Computational notebook: nanobody substitutions against dihydroneopterin aldolase

The target is dihydroneopterin aldolase from Euryhalocaulis, an enzyme of folate biosynthesis; the chain used here may be one domain of it. The binder is a nanobody, numbered sequentially along the chain shown rather than by an antibody scheme.

Target sequence: MAQVSIQIQALKIVASIGVWARERTTPQPIEIDITAWLNAAPQHDKLEETASYDDIAKAAQMVADRRHHDLIETLAVDICKEVVAMGAVESAEVRVTKIPQTVNAEALTATAKL
Starting binder sequence: QVQLVESGGGLAQAGGSLRLSCAASGRTLSSYAVAWFRQPPGKEREFVAAGRGSGDRTYYADSVKGRFTISRDNAKNTVYLQMNSLKPEDTAVYYCAARRFNNFTLAELYDYWGQGTQVTVSS

Modelled complex:
Amino acid sequence: MAQVSIQIQALKIVASIGVWARERTTPQPIEIDITAWLNAAPQHDKLEETASYDDIAKAAQMVADRRHHDLIETLAVDICKEVVAMGAVESAEVRVTKIPQTVNAEALTATAKL
Amino acid sequence: QVQLVESGGGLAQAGGSLRLSCAASGRTLSSYAVAWFRQPPGKEREFVAAGRGSGDRTYYADSVKGRFTISRDNAKNTVYLQMNSLKPEDTAVYYCAARRFNNFTLAELYDYWGQGTQVTVSS
């Protein structure tokens, strides 16, 4: 049987995230990568047989908007929980990327799998 | 465009059972995810359970897993929440909510809401 996944690459959102005081008052750009593995391959080419990528993106945005997250690890976990709740999704992987505040690196990334 | 009406609430003893119903009108629920949320006294509304008309995976909050079961009867256009092994902590106003296609645990992602039914569980 076919194993099917849906992936959103580099979903760009602006989020309240980070442990520093300025990060609590100034939203910053982050990127989110989401992979959702379906319970079963679609058999009738119907939208209800899949996890709509529009709904995946809405879930990620809403999780980020509902509250401040100190850790990108927590944001990744919370998004992953919503994606696996969708009904058509067996497992998911979520990666959240931000620009680090104190480490001299291009990006800081956390990945959650459920 | 979709109207939801909850029923079946009331008073129960700890350890008892209640079955809530969420009857829909206006549209059939076959392409809708339906979720139950509850608002305990003095607390924020919280997710309880969700399921889709396609009959695939249901999703439950950890606090109710194994005790509550969501189900539906498409012929009656009704979703049920069977609540067993009730605890005083289950005391809340219970709401059903609906949206197209996918379950979510976040109330903000649901478009249609019932008015709620009170469940009170005494010691």

The site on the target combines helical surface with a loop. The helical residues include Leu47, Glu48, Asp55, Lys58, Ala59, Met62, Val63, Arg66, Glu82 and Ala85, and the loop runs through Met86, Gly87, Ala88 and Val89. The surface is therefore mixed: greasy patches around Met62 and Met86, charges of both signs, and exposed backbone near the loop.

The starting binder meets this site mostly with CDR3. Its Phe101, Phe104, Leu106 and Leu109 supply greasy contacts, Arg99 and Glu108 form salt bridges with target Asp55 and Arg66, and Asn102, Asn103 and Thr105 make hydrogen bonds. From CDR2, Arg52, Arg57 and Tyr59 add contacts at the edge.

Both the structures and the changes in binding reported here are computed, by a model that judges predicted interfaces; nothing has been measured. Each mutant is made from the parent sequence, meaning the best design so far, and replaces it only if predicted to bind better.

1. The first substitution is F104Y, in CDR3. In the parent sequence, Phe104 packs against target residues Asp55, Ala59 and Met86. Relative to the parent sequence, F104Y is predicted to weaken the association with the target by a large margin, so the parent sequence stays. The model does not settle on a placement for the mutant, and no new contacts can be read. Tyrosine keeps the aromatic ring but adds a polar hydroxyl, which probably suits this largely greasy pocket poorly.

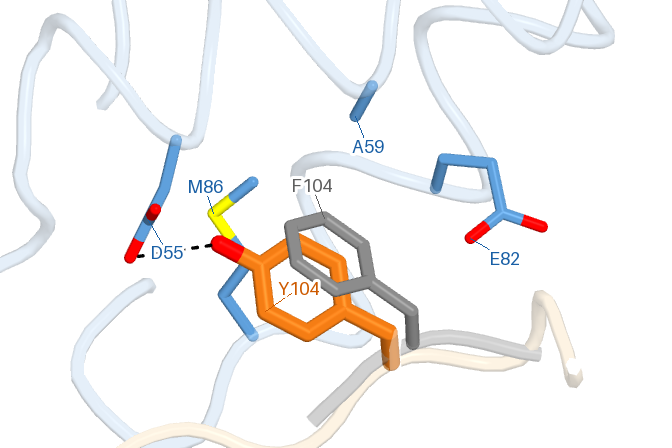
Close-up of F104Y, with the old side chain in gray, the new one in orange and target residues Asp55, Ala59, Glu82 and Met86 in blue. The close-ups each come from a single predicted structure, whose polar contacts are dashed; a bond that most other predictions lack is treated as absent in the text.

2. The next mutant carries L106A, also in CDR3. Leu106 lies against target residues Met62, Val63, Arg66 and Glu82. Taken alone, the L106A mutant may well bind the target far less tightly than the parent sequence, by the model's estimate, and it is not carried forward. Its position on the target is left uncertain. Alanine is much smaller than leucine, so the likely cost is greasy surface that the target's Met62 and Val63 would otherwise cover.

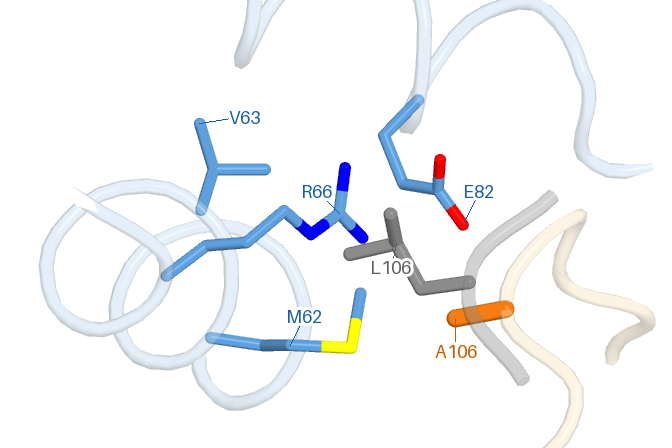
Close-up of L106A with target residues Met62, Val63, Arg66 and Glu82.

3. Two CDR3 substitutions come together here, F101W/N103I. Phe101 packs on target Leu47 and Glu48. Asn103 packs on Met86, its side chain hydrogen-bonds to the backbone of Ala85, and its own backbone pairs with that of Met86. There is reason to expect, from the prediction, that F101W/N103I makes binding to the target weaker, and the parent sequence is kept. Trp101 still packs on Glu48 but no longer on Leu47, while Ile103 has only marginal contact with Ala85, Met86 and Gly87. Isoleucine cannot replace asparagine's side-chain hydrogen bond, which may explain part of the loss, but the pair does not show how much each substitution contributes.

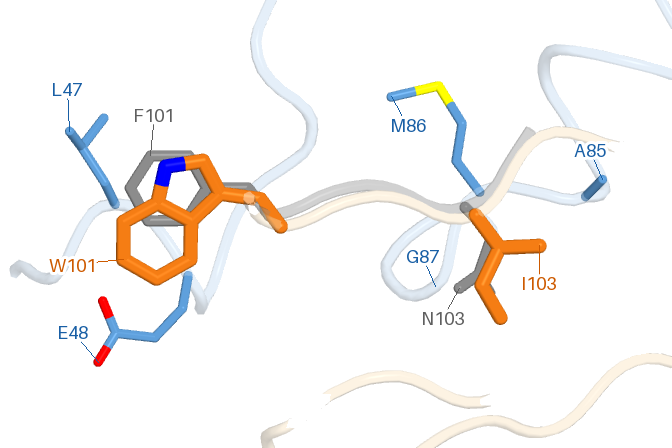
Close-up of F101W/N103I with target residues Leu47, Glu48, Ala85, Met86 and Gly87.

4. The substitution F104L returns to the phenylalanine that packs on target Asp55, Ala59 and Met86. The F104L mutant is built from the parent sequence. Toward the target, it is predicted to be much the weaker binder, and the parent sequence stands. No dependable arrangement of the mutant emerges, so its contacts remain unknown. Leucine is greasy but has no aromatic ring, and the loss of that broad, flat surface is a plausible cause.

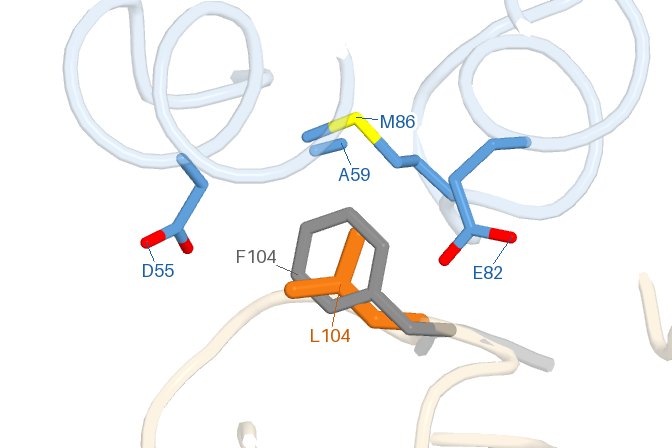
Close-up of F104L with target residues Asp55, Ala59, Glu82 and Met86.

5. N103D changes the asparagine whose side chain hydrogen-bonds to the backbone of target Ala85 and which also packs on Met86. As a result of N103D, affinity toward the target is predicted to be lost, and heavily; the parent sequence is retained. The model gives no reliable view of Asp103 at the interface. The two side chains are almost the same size, so the new negative charge is the likeliest source of trouble.

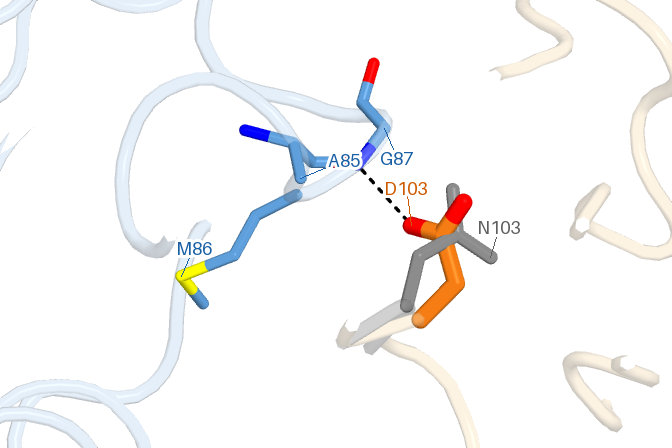
Close-up of N103D with target residues Ala85, Met86 and Gly87.

6. N103R places a long, positively charged side chain at the same position, where Asn103 bonds to the backbone of target Ala85 and rests on Met86. Seemingly, the N103R mutant's predicted affinity for the target, compared with that of the parent sequence, is much lower, and the mutant is set aside. Where Arg103 would sit is unresolved. Arginine is both larger and charged, and either property could disturb a position where a small neutral side chain fits.

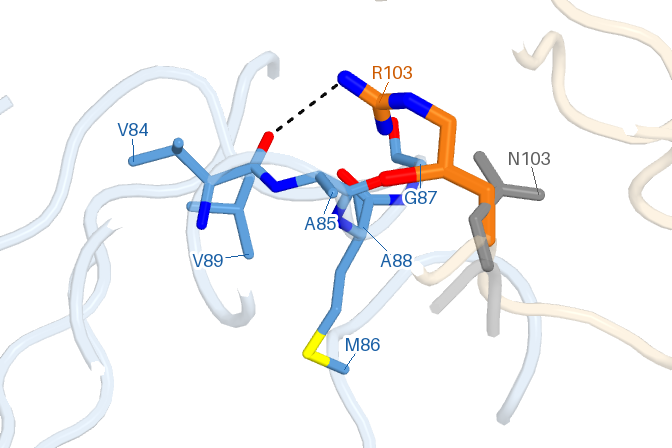
Close-up of N103R with target residues Val84, Ala85, Met86, Gly87, Ala88 and Val89.

7. This mutant joins a CDR2 substitution to one in CDR3, R57G/R99K. Arg57 packs on target Gly87. Arg99 forms a salt bridge with Asp55 while lying close to Lys58, which has the same charge. Relative to the parent sequence, R57G/R99K is predicted to weaken the association with the target severely, so neither substitution is kept. The mutant's pose is too uncertain to give contacts. Glycine removes the whole Arg57 side chain, whereas lysine preserves the positive charge at position 99; the loss cannot be assigned to either one.

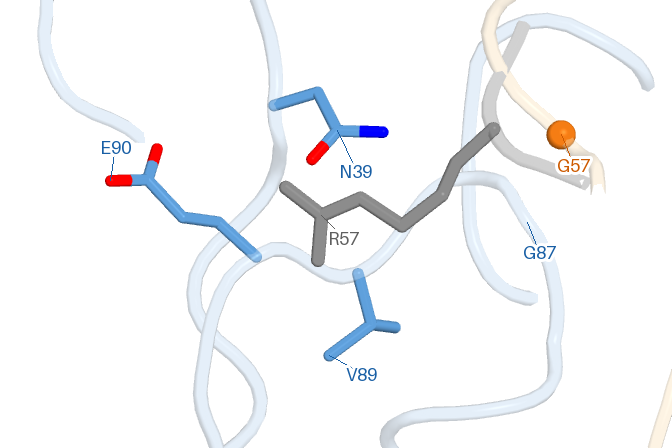
Close-up of R57G, the mutant laid onto the earlier design's pose, with target residues Asn39, Gly87, Val89 and Glu90.

8. N103Y puts an aromatic side chain where Asn103 bonds to the backbone of target Ala85 and packs on Met86. Taken alone, the N103Y mutant may well bind the target less tightly than the parent sequence, according to the model, and the parent sequence remains. Tyr103 packs on Ala85, Met86 and Gly87, more surface than before, but the hydrogen bonds made by Asn103 are gone. Nearby, Asn102 exchanges its bond to Asp55 for bonds to the backbone of Thr50 and Ala88, and Arg57 no longer packs on Gly87. The added ring apparently does not repay the polar contacts and the packing given up.

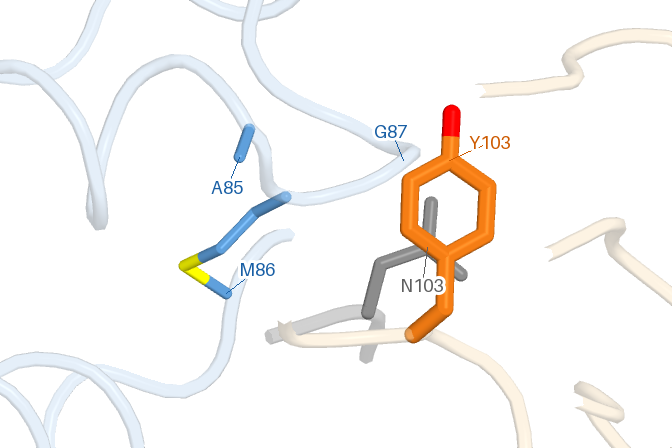
Close-up of N103Y with target residues Ala85, Met86 and Gly87.

9. F101V trims the CDR3 phenylalanine that packs on target Leu47 and Glu48. There is reason to expect, on the computed evidence, that F101V makes binding to the target neither stronger nor weaker, and the parent sequence is left as it is. Val101 keeps its contact with Glu48 and gives up the one with Leu47, while Phe104 gains packing on Glu82. That gain may offset the smaller side chain.

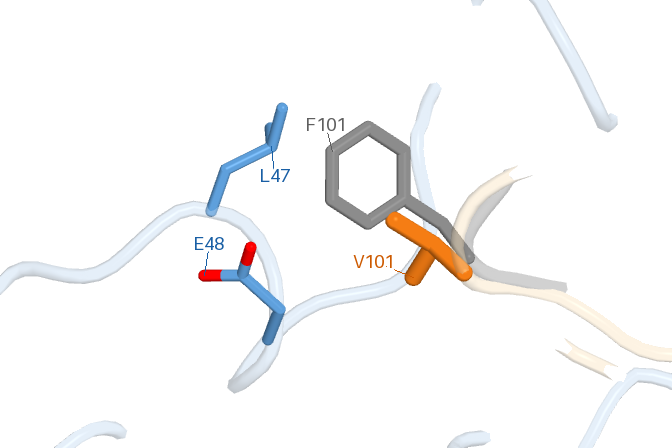
Close-up of F101V with target residues Leu47 and Glu48.

10. R100N replaces a CDR3 arginine that has only a fleeting contact with target Asp55. The R100N mutant is built from the parent sequence. Toward the target, it is predicted to be neither stronger nor weaker, and it is not adopted. Asn100 has the same slight contact with Asp55. Removing a positive charge here seems to matter little, probably because Arg100 was hardly engaged in the first place.

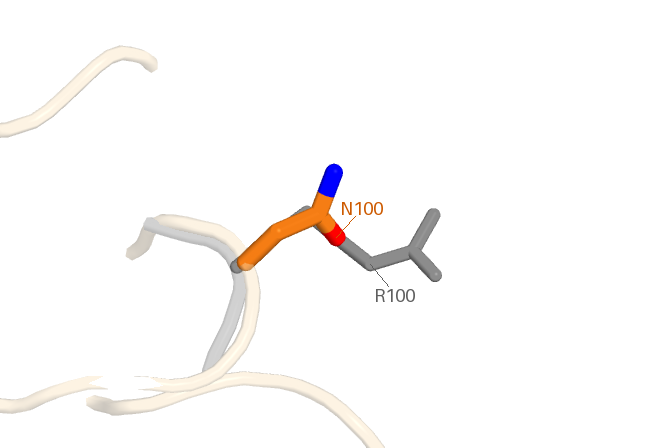
Close-up of R100N, where no target residue is close enough to be drawn.

11. N103V places a small greasy side chain at the position where Asn103 hydrogen-bonds to the backbone of target Ala85 and packs on Met86. As a result of N103V, affinity toward the target is predicted to be lost, though less drastically than with N103D or N103R, and the parent sequence stays. The mutant's contacts cannot be read with confidence. Valine has no polar group with which to replace asparagine's side-chain hydrogen bond, a likely handicap.

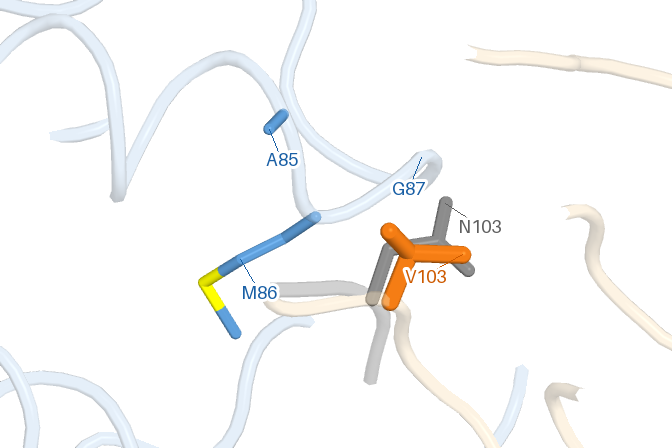
Close-up of N103V with target residues Ala85, Met86 and Gly87.

12. Two CDR3 substitutions are made together, N103H/T105I. Asn103 has the contacts with target Ala85 and Met86 already described. Thr105 packs on Glu82 and hydrogen-bonds to it through both side chain and backbone. Seemingly, the N103H/T105I mutant's predicted affinity for the target, compared with that of the parent sequence, is higher, and this mutant becomes the new parent sequence. His103 keeps the side-chain bond to the backbone of Ala85 and the packing on Met86. Ile105 keeps its backbone bond to Glu82 and now packs on Lys81, Glu82 and Ala85. Asn102 turns from Asp55 to the backbone of Thr50, Gly87 and Ala88. Ile105's greater greasy surface may help, but the two substitutions are not separated.

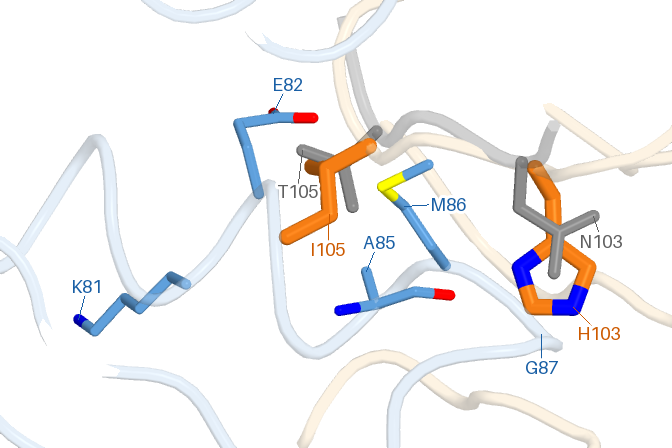
Close-up of N103H/T105I with target residues Lys81, Glu82, Ala85, Met86 and Gly87.

13. The new parent sequence receives R99H/I105N. Arg99 forms the salt bridge with target Asp55, and Ile105 packs on Lys81, Glu82 and Ala85 while its backbone bonds to Glu82. Relative to the parent sequence, R99H/I105N is predicted to weaken the association with the target greatly, so both positions stay unchanged. The model offers no trustworthy pose. Histidine carries a weaker positive charge than arginine, and asparagine is far less greasy than isoleucine; either change could hurt, and the pair leaves their shares unknown.

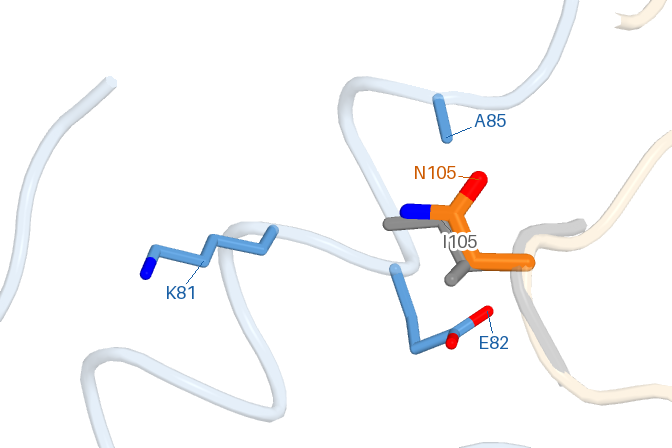
Close-up of I105N, the mutant laid onto the earlier design's pose, with target residues Lys81, Glu82 and Ala85.

14. E108Q neutralizes a CDR3 glutamate. In the current parent sequence Glu108 packs on target Met62; in the starting design it also forms a salt bridge with Arg66. Taken alone, the E108Q mutant may well bind the target much less tightly than the parent sequence, as the model sees it, and it is not carried forward. Gln108 still packs on Met62, while Ile105 loses its packing on Lys81. Since the two side chains are nearly equal in size, the missing negative charge near Arg66 is the probable cause.

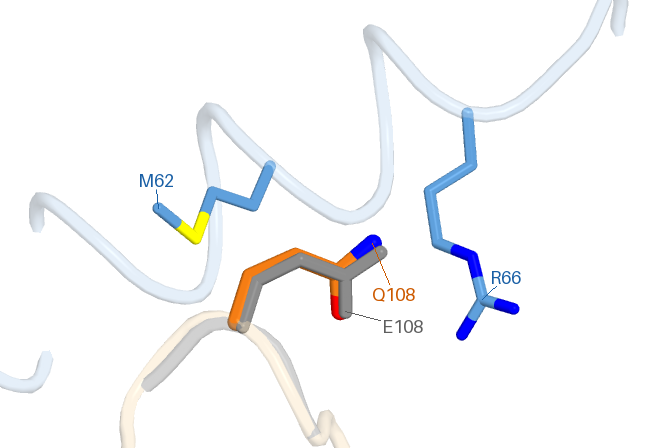
Close-up of E108Q with target residues Met62 and Arg66.

15. Y59D alters CDR2, where Tyr59 packs on target Ala85. There is reason to expect, from the computed interface, that Y59D makes binding to the target weaker, and the parent sequence is kept. Asp59 scarcely reaches Ala85. Arg57 exchanges a bond to the backbone of Glu90 for one to the backbone of Met86, and His103 loses its packing on Met86. Aspartate is small and charged, so it probably cannot supply the contact that tyrosine's ring makes with alanine.

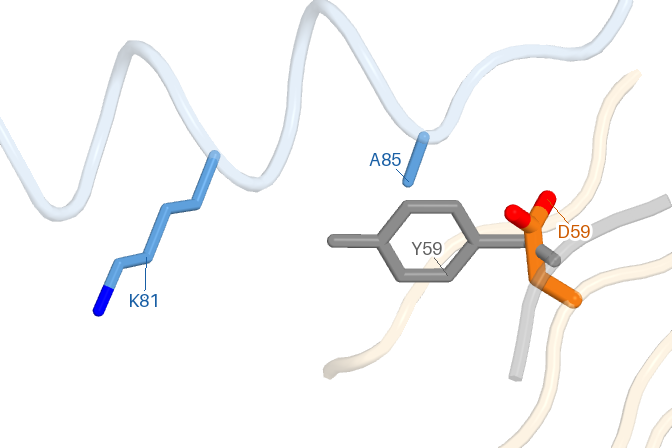
Close-up of Y59D with target residues Lys81 and Ala85.

16. N102D is a CDR3 substitution. In the parent sequence, the side chain of Asn102 hydrogen-bonds to the backbone of target Thr50, Gly87 and Ala88, and the residue packs on Met86. The N102D mutant is built from the parent sequence. Toward the target, it is predicted to be the stronger binder, and it becomes the parent sequence. Asp102 keeps the bonds to Gly87 and Ala88, loses the one to Thr50, and packs on Gly87 as well as Met86. Arg57 also loses its bond to the backbone of Glu90. With bonds lost and only a little packing gained, the contacts do not clearly explain the improvement.

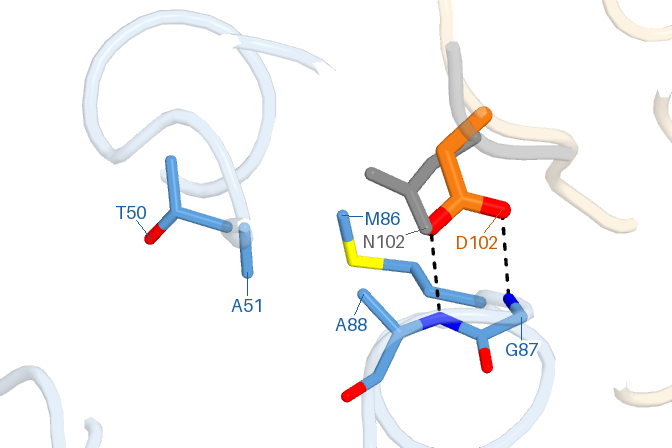
Close-up of N102D with target residues Thr50, Ala51, Met86, Gly87 and Ala88.

17. L29F enlarges a CDR1 side chain that has no lasting contact with the target. As a result of L29F, affinity toward the target is predicted to be neither gained nor lost, and the parent sequence is unchanged. Phe29 makes no lasting contact either, which fits the flat result: a larger greasy group brings little if it does not meet the target.

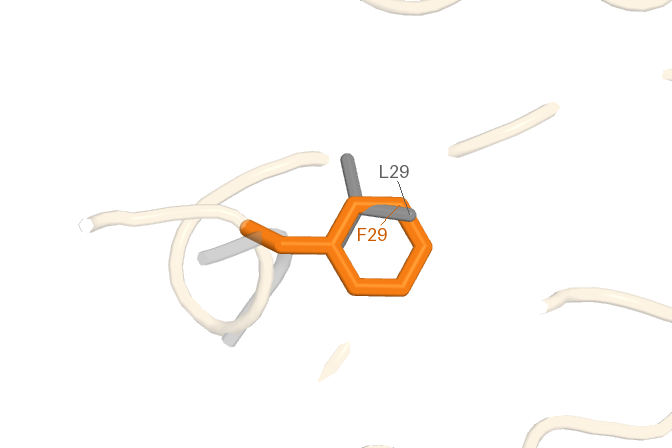
Close-up of L29F, where no target residue is close enough to be drawn.

18. D102N/L106V restores asparagine at position 102 and shortens the leucine at 106. Asp102 bonds to the backbone of target Gly87 and Ala88 and packs on Met86 and Gly87. Leu106 packs on Met62, Val63, Arg66 and Glu82, with a backbone bond to Glu82. Seemingly, the D102N/L106V mutant's predicted affinity for the target, compared with that of the parent sequence, is far lower, so the parent sequence stays. Asn102 regains its bond to Thr50, but Val106 packs only on Met62 and Glu82, and Glu108 loses its salt bridge with Arg66. Valine's smaller greasy surface probably contributes, though the paired change does not prove it.

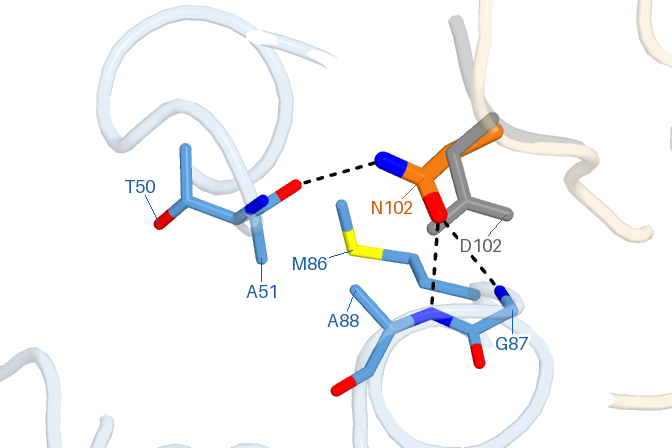
Close-up of D102N with target residues Thr50, Ala51, Met86, Gly87 and Ala88.

19. D56G is a CDR2 substitution at a residue with no lasting contact with the target. Relative to the parent sequence, D56G is predicted to strengthen the association with the target, and the mutant is carried forward. Gly56 itself only grazes target Gly87, but the neighboring Arg57 gains a hydrogen bond between its backbone and that of Gly87. Glycine is smaller and uncharged, which may let this stretch of CDR2 sit closer to the loop.

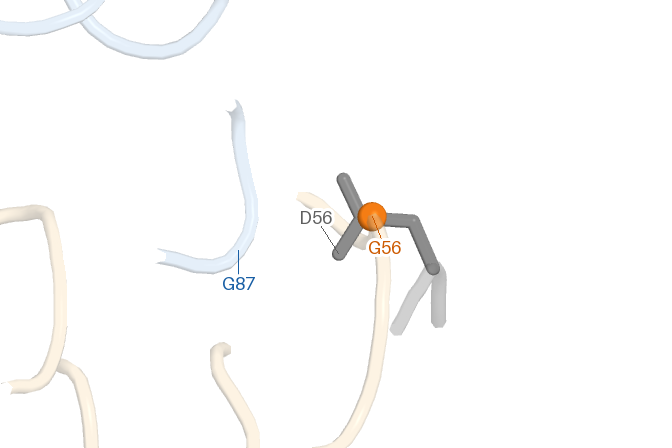
Close-up of D56G with target residue Gly87.

The best design overall is therefore the starting binder with D56G/N102D/N103H/T105I, predicted to bind far better than the start.

Final binder sequence: QVQLVESGGGLAQAGGSLRLSCAASGRTLSSYAVAWFRQPPGKEREFVAAGRGSGGRTYYADSVKGRFTISRDNAKNTVYLQMNSLKPEDTAVYYCAARRFDHFILAELYDYWGQGTQVTVSS

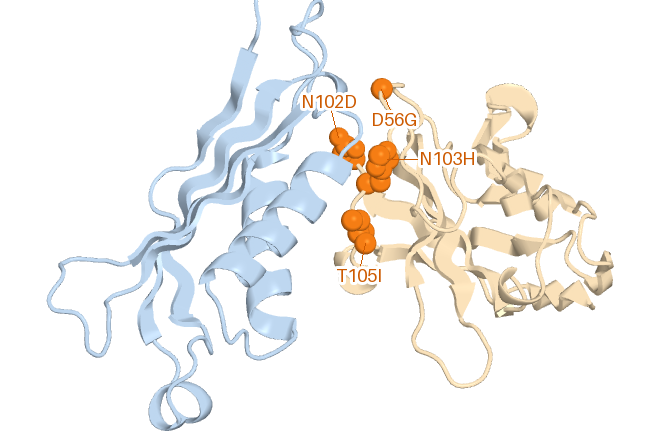
The whole final complex, with the target in pale blue, the binder in pale orange and the side chains that differ from the start as orange spheres.

What this target wants from a binder, as far as the predictions go, is a greasy CDR3 core framed by well-placed charges and hydrogen bonds. Position 104 favors phenylalanine against Asp55, Ala59 and Met86, since both tyrosine and leucine are predicted to cost a great deal. Position 106 favors the full size of leucine over Met62 and Val63; alanine alone does badly, and valine does so in a pair. Position 101 is more forgiving, as valine serves about as well as phenylalanine.

At position 103, the predictions favor a side chain that can hydrogen-bond to the backbone of Ala85 and also pack on Met86. Asparagine does this, and histidine does it within an improved pair. Aspartate, arginine, tyrosine and valine all fall short, as does isoleucine in a pair, so charge or bulk alone is best avoided there. Position 105 appears to welcome isoleucine beside Lys81, Glu82 and Ala85, although it was tried only alongside a change at 103. Position 102 favors aspartate facing the backbone of Gly87 and Ala88, for reasons the contacts leave open.

Among the charged positions, a negative charge at 108 near Arg66 looks important, because glutamine is predicted to be much worse. Arginine at 99, facing Asp55, is prudent to keep, but its replacements were tested only in pairs. In CDR2, tyrosine at 59 is favored over aspartate against Ala85, and glycine at 56 seems to help Arg57 meet Gly87. Positions 29 and 100, which hardly touch the target, offer little through the substitutions tried. The predictions favor protecting the greasy core and its partner charges first, then adjusting the residues that meet the loop from Met86 to Ala88.